# Fitting a helical minibinder to archease

The target site on the protein archease poses a mixed chemical problem. Aspartates and glutamates lie among exposed aromatic rings, small aliphatic side chains and stretches of accessible backbone. A binder has to cover the greasy parts without stranding the charged groups away from water or a partner.

The target sequence is: MKMKEAGFRFKDHTADILIESWGKDLNEAFEQSALSVMAIISPDLNKIKSEVSKKIALKAEDKEALLFDFLSEFLYIFDVENLIFKTVKVNYIKKTNSNYEISAIAKGEKFNLEKHEIGTEVKAITYSQMKIEENEEKTEINLVVDI

The starting minibinder, 73 residues long, is: MFEEALAEARRKLRALEASGEDPELARKMRRLVQHHARQFEQFQRDGDPPGRKRRKEQAMVDRLQGHTARLLA

All structures and outcomes here are model-based predictions, and none has been checked by experiment. Each trial mutates the binder and compares the variant with the running best, which is initially the starting design.

## Along the target's helical face

Could Arg38Leu with His67Ser give the binder a tighter hold on the target? No, the predicted hold is looser. In the starting design, Arg38 on the binder's second helix forms a salt bridge with the target's Asp79. His67, on the third helix, hydrogen-bonds to the target's Glu73 and rests against both it and Tyr76.

Leucine has no charge and serine has little reach, so either could be responsible. The variant has no reliably modelled placement from which to read new contacts, and both mutations are dropped.

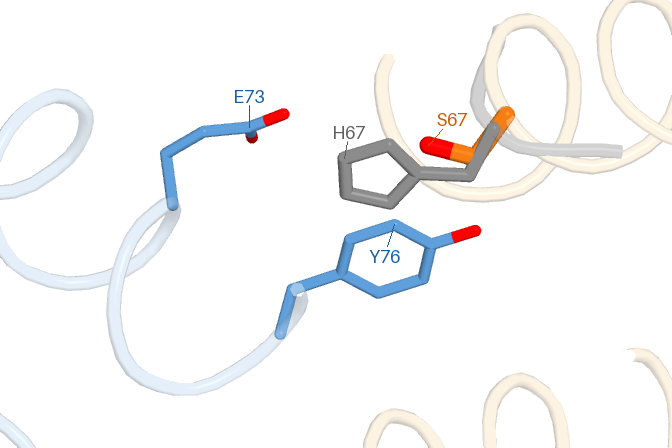
His67Ser laid onto the earlier design's pose, with the old side chain in gray, the new one in orange and the target's Glu73 and Tyr76 in blue. Here and below, any dashes link polar atoms that lie close in one sampled model; a bond that most other predictions lack is treated as absent in the text.

Can I order Leu32Tyr without worrying about losing binding? No, predicted binding drops sharply. Leu32, on the binder's second helix, lies against the target's Tyr76, while the tyrosine variant finds no convincing fit. A longer, rigid ring with a polar tip may be hard to accommodate where leucine sits.

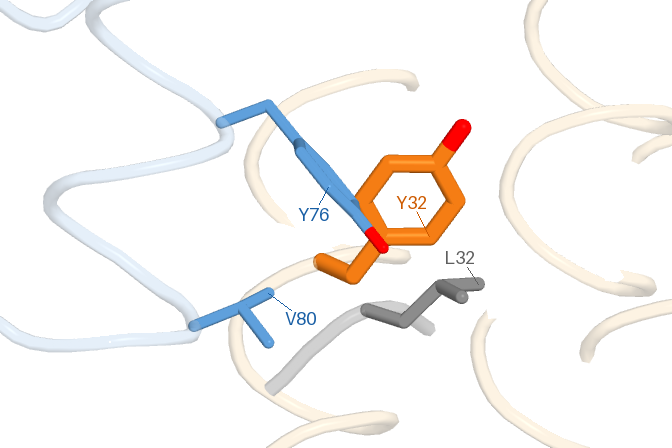
Leu32Tyr beside the target's Tyr76 and Val80.

Is binding lost with Arg31Trp and Lys56Asn? Yes, computed binding declines steeply. The binder's Arg31 hydrogen-bonds to the backbone of the target's Asp79 and touches Val80, while Lys56 on the third helix leans on the target's Tyr127. The variant's contacts are uncertain. Added bulk at position 31 and lost reach at position 56 are both plausible causes.

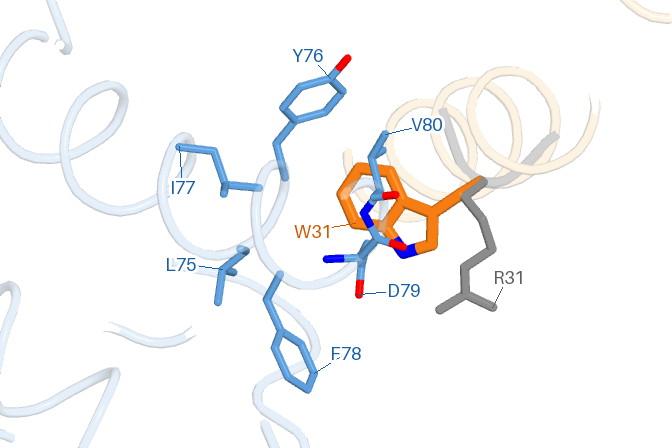
Arg31Trp laid onto the earlier design's pose, near target residues Leu75 through Val80.

Is His67Arg beneficial, detrimental or neutral? It is predicted to be strongly detrimental. Arginine might seem a natural partner for the target's Glu73, but the variant cannot be placed with confidence. Histidine's compact ring bonds to that glutamate while contacting the target's Tyr76, a double role that arginine, like serine, may fail to reproduce.

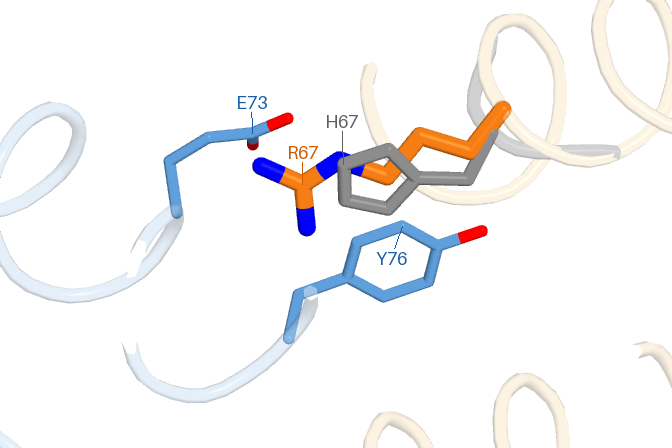
His67Arg laid onto the earlier design's pose, with the target's Glu73 and Tyr76.

Do Leu32Lys and His36Trp bring about stronger binding than that of the running best? No, modelled binding weakens greatly, and no dependable complex emerges. Both binder positions originally face the target's Tyr76, with Leu32 packed against it and His36 only grazing it. Putting a charge into that nonpolar contact could be costly, though crowding by tryptophan could also explain the result.

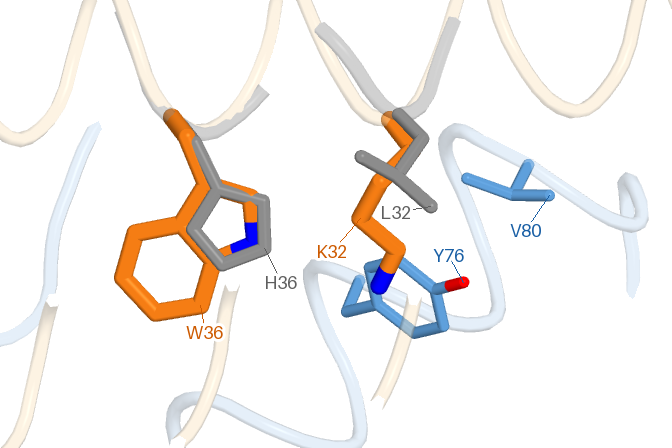
Leu32Lys and His36Trp laid onto the earlier design's pose, near the target's Tyr76 and Val80.

Could Arg63Thr tighten the binder's hold? No, the hold is expected to be much looser. Arg63, on the binder's third helix, forms a salt bridge with the target's Glu73. Threonine cannot do that, and its branching near the backbone also suits helices poorly. With no trustworthy structure for the variant, the cause stays open. The starting design remains the running best.

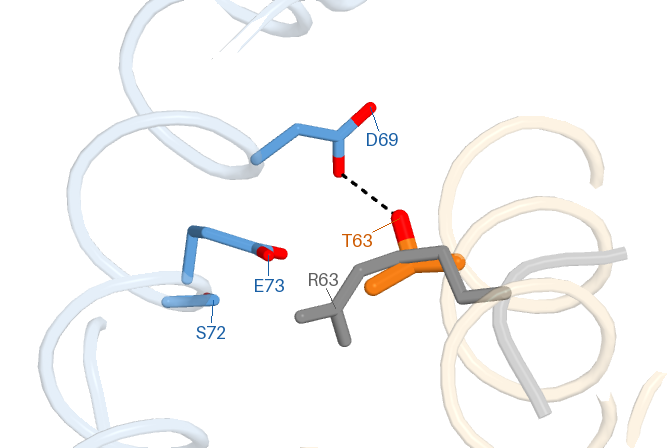
Arg63Thr with the target's Asp69, Ser72 and Glu73.

## The binder's second helix and the target's strands

Can I order Arg31Ala with Gln42Ala and expect to keep binding? Yes, predicted binding improves greatly, and the pair is carried forward as the running best. The binder's Ala31 gives up arginine's backbone hydrogen bond but nestles against the target's Asp79 and Val80. At position 42, glutamine contacts the target's Ala124 and bonds to Asp146, whereas alanine only brushes that area.

Other contacts shift too. The binder's Arg27 gains a hydrogen bond to the backbone of the target's Val80, and its Gln39 switches from the target's Lys123 backbone to Ser72. Binder Arg38 trades its salt bridge with Asp79 for packing on Lys123, and binder Arg70 loses its bridge to Glu73. Smaller side chains may let the helix settle more comfortably, but neither mutation can take the credit alone.

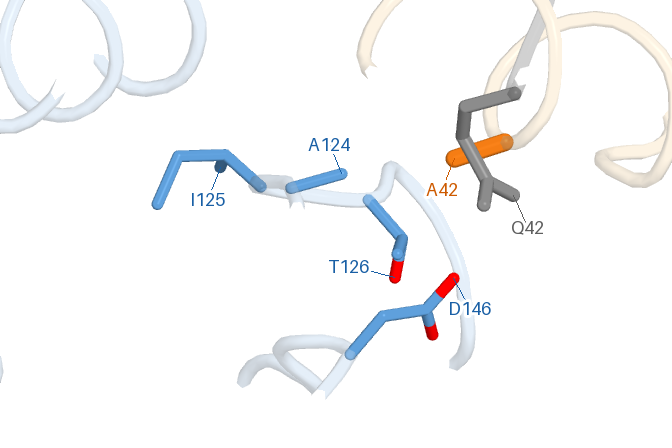
Gln42Ala beside the target's Ala124, Ile125, Thr126 and Asp146.

Is binding lost with Ala42Trp? Yes, it declines in the prediction. Tryptophan does more locally than alanine, covering the target's Thr126 and Asp146 and hydrogen-bonding to the latter. However, the binder's Arg45 loses its salt bridge to Asp146, its Phe43 loses contact with the target's Tyr127, and its Asp46 loses a bond to that tyrosine's backbone. The large ring appears to gain contacts at its neighbours' expense.

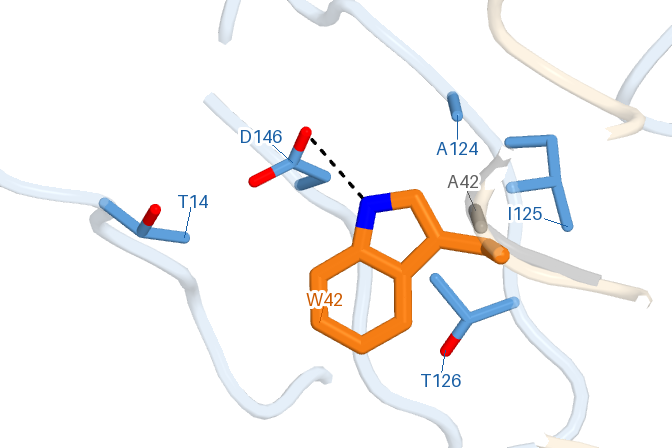
Ala42Trp among the target's Thr14, Ala124, Ile125, Thr126 and Asp146.

Which word fits Arg27Ile with Arg38Glu: beneficial, detrimental or neutral? Detrimental, by a wide predicted margin. The binder's Ile27 loses the bond to the backbone of the target's Val80 and makes no lasting contact in its place. Binder Arg38 pairs with the target's Glu121 and lies along Lys123, whereas Glu38 puts a negative charge close to Glu121. Repulsion is a likely contributor, although this trial does not isolate it.

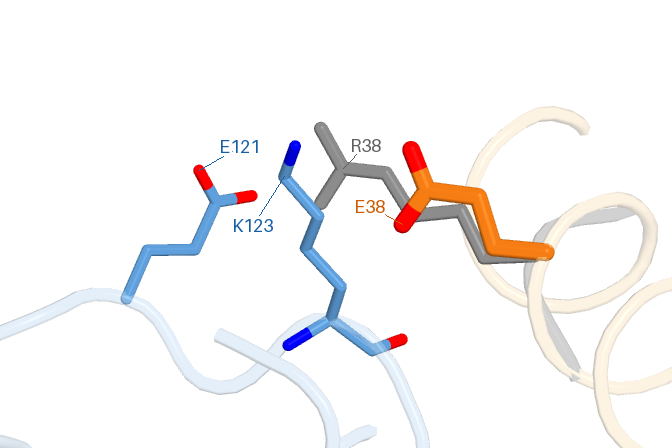
Arg38Glu with the target's Glu121 and Lys123.

Does Phe43Met bring about stronger binding than that of the running best? No, computed binding is about the same, so phenylalanine stays. Both side chains contact the target's Tyr127, suggesting that a flexible hydrophobic group can stand in for the ring. Elsewhere, the binder's Arg55 gains packing against the target's Glu61, and the binder's Asp46 loses its backbone bond to Tyr127.

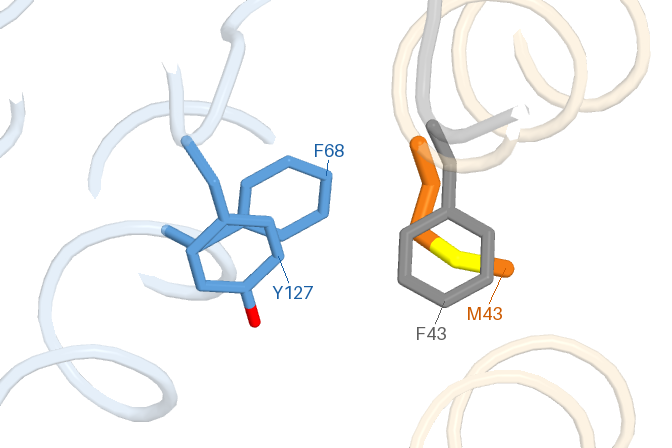
Phe43Met near the target's Phe68 and Tyr127.

Could His35Tyr give the binder a firmer grip? No, the modelled grip is looser. The binder's His35 sits against the target's Leu75 and Tyr76 and hydrogen-bonds to Asp79. Tyrosine touches all three but bonds to the backbone of the target's Ser72 instead.

Binder Ala31 loses contact with Asp79, while binder Arg38 gains a salt bridge to it and binder Gln39 reaches the target's Phe68. Histidine's smaller size and direct bond to the acid may be worth more than these additions.

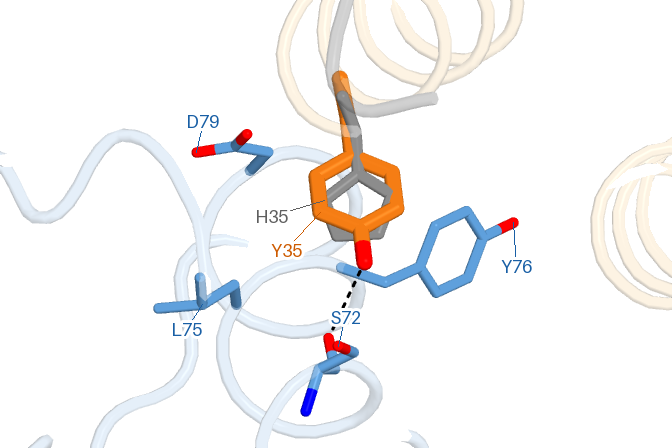
His35Tyr with the target's Ser72, Leu75, Tyr76 and Asp79.

## The binder's loop and the target's Tyr127

Can I order Asp48Leu without fear of losing binding? Yes, binding is predicted to improve, and the mutation joins the running best. Asp48, in the loop between the binder's second and third helices, has no consistent partner on the target. Leucine there packs against the target's Tyr127, plausibly shielding more of the ring from water. The binder's Gln39 and Lys56 also gain contact with the target's Phe68, and binder Arg55 packs against Glu61.

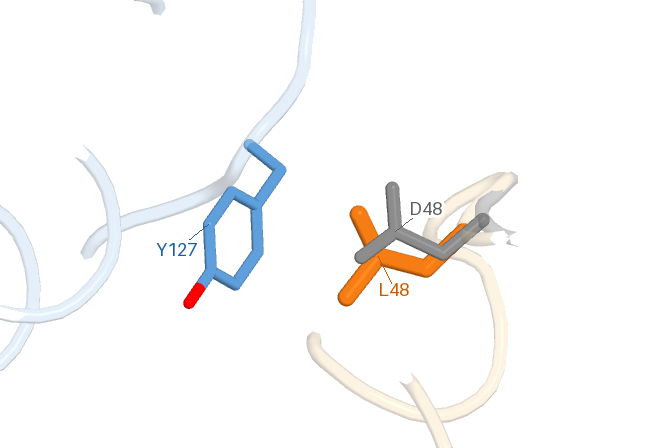
Asp48Leu beside the target's Tyr127.

Is binding lost with Asp46Leu? Yes, the predicted loss is large. Asp46, in the same binder loop, touches the target's Thr126 and Tyr127 and hydrogen-bonds to the Tyr127 backbone. Leucine extends the packing to the target's Ser128 but cannot make that bond.

The binder's Gln39 and Lys56 both leave the target's Phe68, and Gln39 also loses its packing on Ile125. In exchange, Lys56 pairs with the target's Glu61 and Asp62, and binder Arg63 touches Asp69. Since Phe43Met loses the same backbone bond at no evident cost, the bond alone is an incomplete explanation. A change in loop shape or the wider rearrangement may matter more.

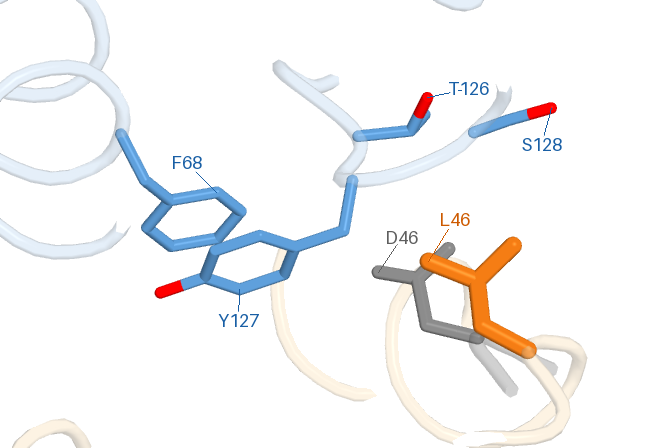
Asp46Leu with the target's Phe68, Thr126, Tyr127 and Ser128.

## The target helix from Asp69 to Val80

Is Arg27Trp best described as beneficial, detrimental or neutral? Neutral, according to the prediction, and it is not kept. Tryptophan only skims the target's Asp79 and Val80, giving up arginine's bond to the Val80 backbone. That bond seems dispensable, which points to Arg38Glu as the likelier culprit in the earlier pairing with Arg27Ile.

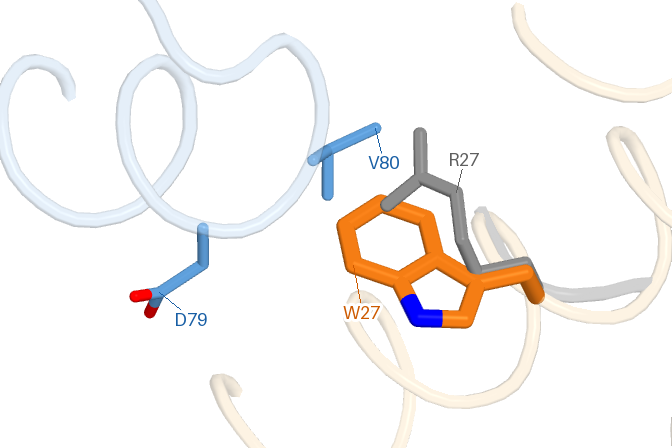
Arg27Trp near the target's Asp79 and Val80.

Does Arg63Ile bind more strongly than the running best? No, predicted binding roughly matches it, and arginine stays. The binder's Arg63 pairs with the target's Glu73, contacts Ser72 and bonds to its backbone, while isoleucine simply rests on the target's Asp69.

The salt bridge therefore looks optional here. Isoleucine is branched like threonine, so neither lost charge nor branching alone explains Arg63Thr. Its larger nonpolar surface may compensate, or the mutations adopted since may make the position more forgiving.

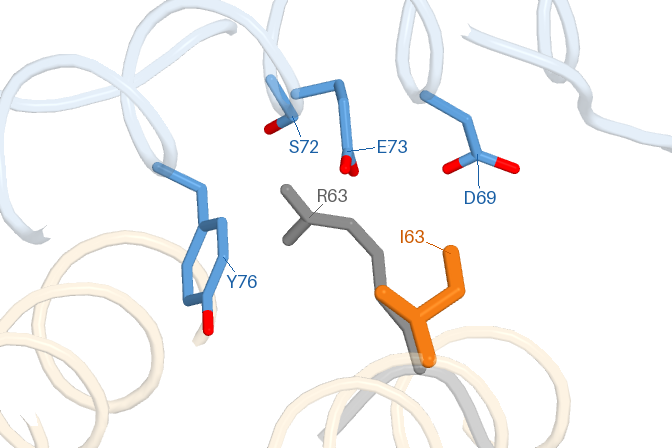
Arg63Ile with the target's Asp69, Ser72, Glu73 and Tyr76.

Could Ala31Lys give the binder a tighter hold? No, the computed hold stays similar, so alanine remains. Lysine lies against the target's Asp79 and Val80 as alanine does, without forming a salt bridge, and the binder's Arg27 loses its backbone bond to Val80. Position 31 apparently accepts a long, flexible side chain, so small size is not a strict requirement.

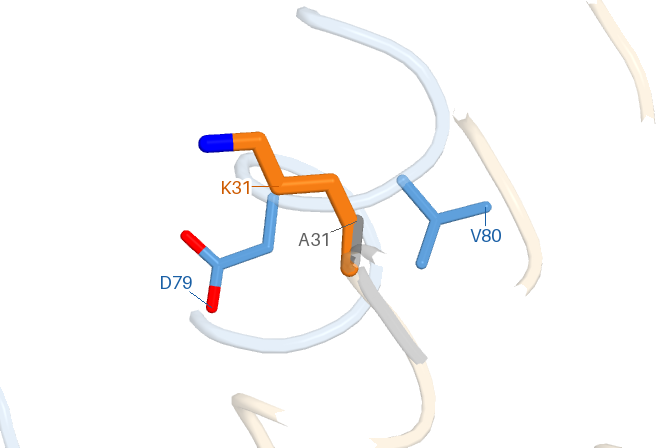
Ala31Lys beside the target's Asp79 and Val80.

## The interface as a whole

The best design overall carries Arg31Ala, Gln42Ala and Asp48Leu, and is predicted to bind far better than the start, in a confidently modelled complex.

Its sequence is: MFEEALAEARRKLRALEASGEDPELARKMRALVQHHARQFEAFQRDGLPPGRKRRKEQAMVDRLQGHTARLLA

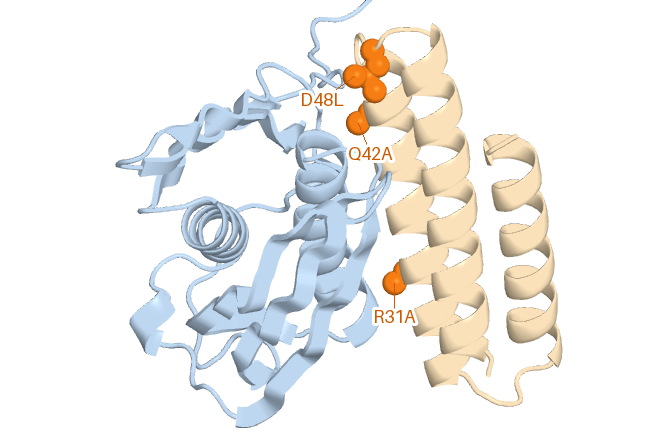
The whole final complex, with the target in pale blue, the binder in pale orange and the side chains that differ from the start as orange spheres.

The predictions favor a binder that fits closely around two target tyrosines. At Tyr76, they favor leucine at binder position 32 and histidines at 35 and 67, whose compact rings also hydrogen-bond to the target's Asp79 and Glu73. At Tyr127, they favor leucine at binder position 48 and phenylalanine or methionine at 43, with aspartate retained at 46. Between these patches, the preferred design has arginine at 38 facing the target's Glu121 and a small residue at 42.

Binder positions 27, 31 and 63 each tolerate a quite different side chain in the best design, although threonine at 63 fares badly in the starting one. The predictions argue against larger side chains at 32, 35 and 67, a bulky ring at 42, leucine at 46 and, probably, a negative charge at 38.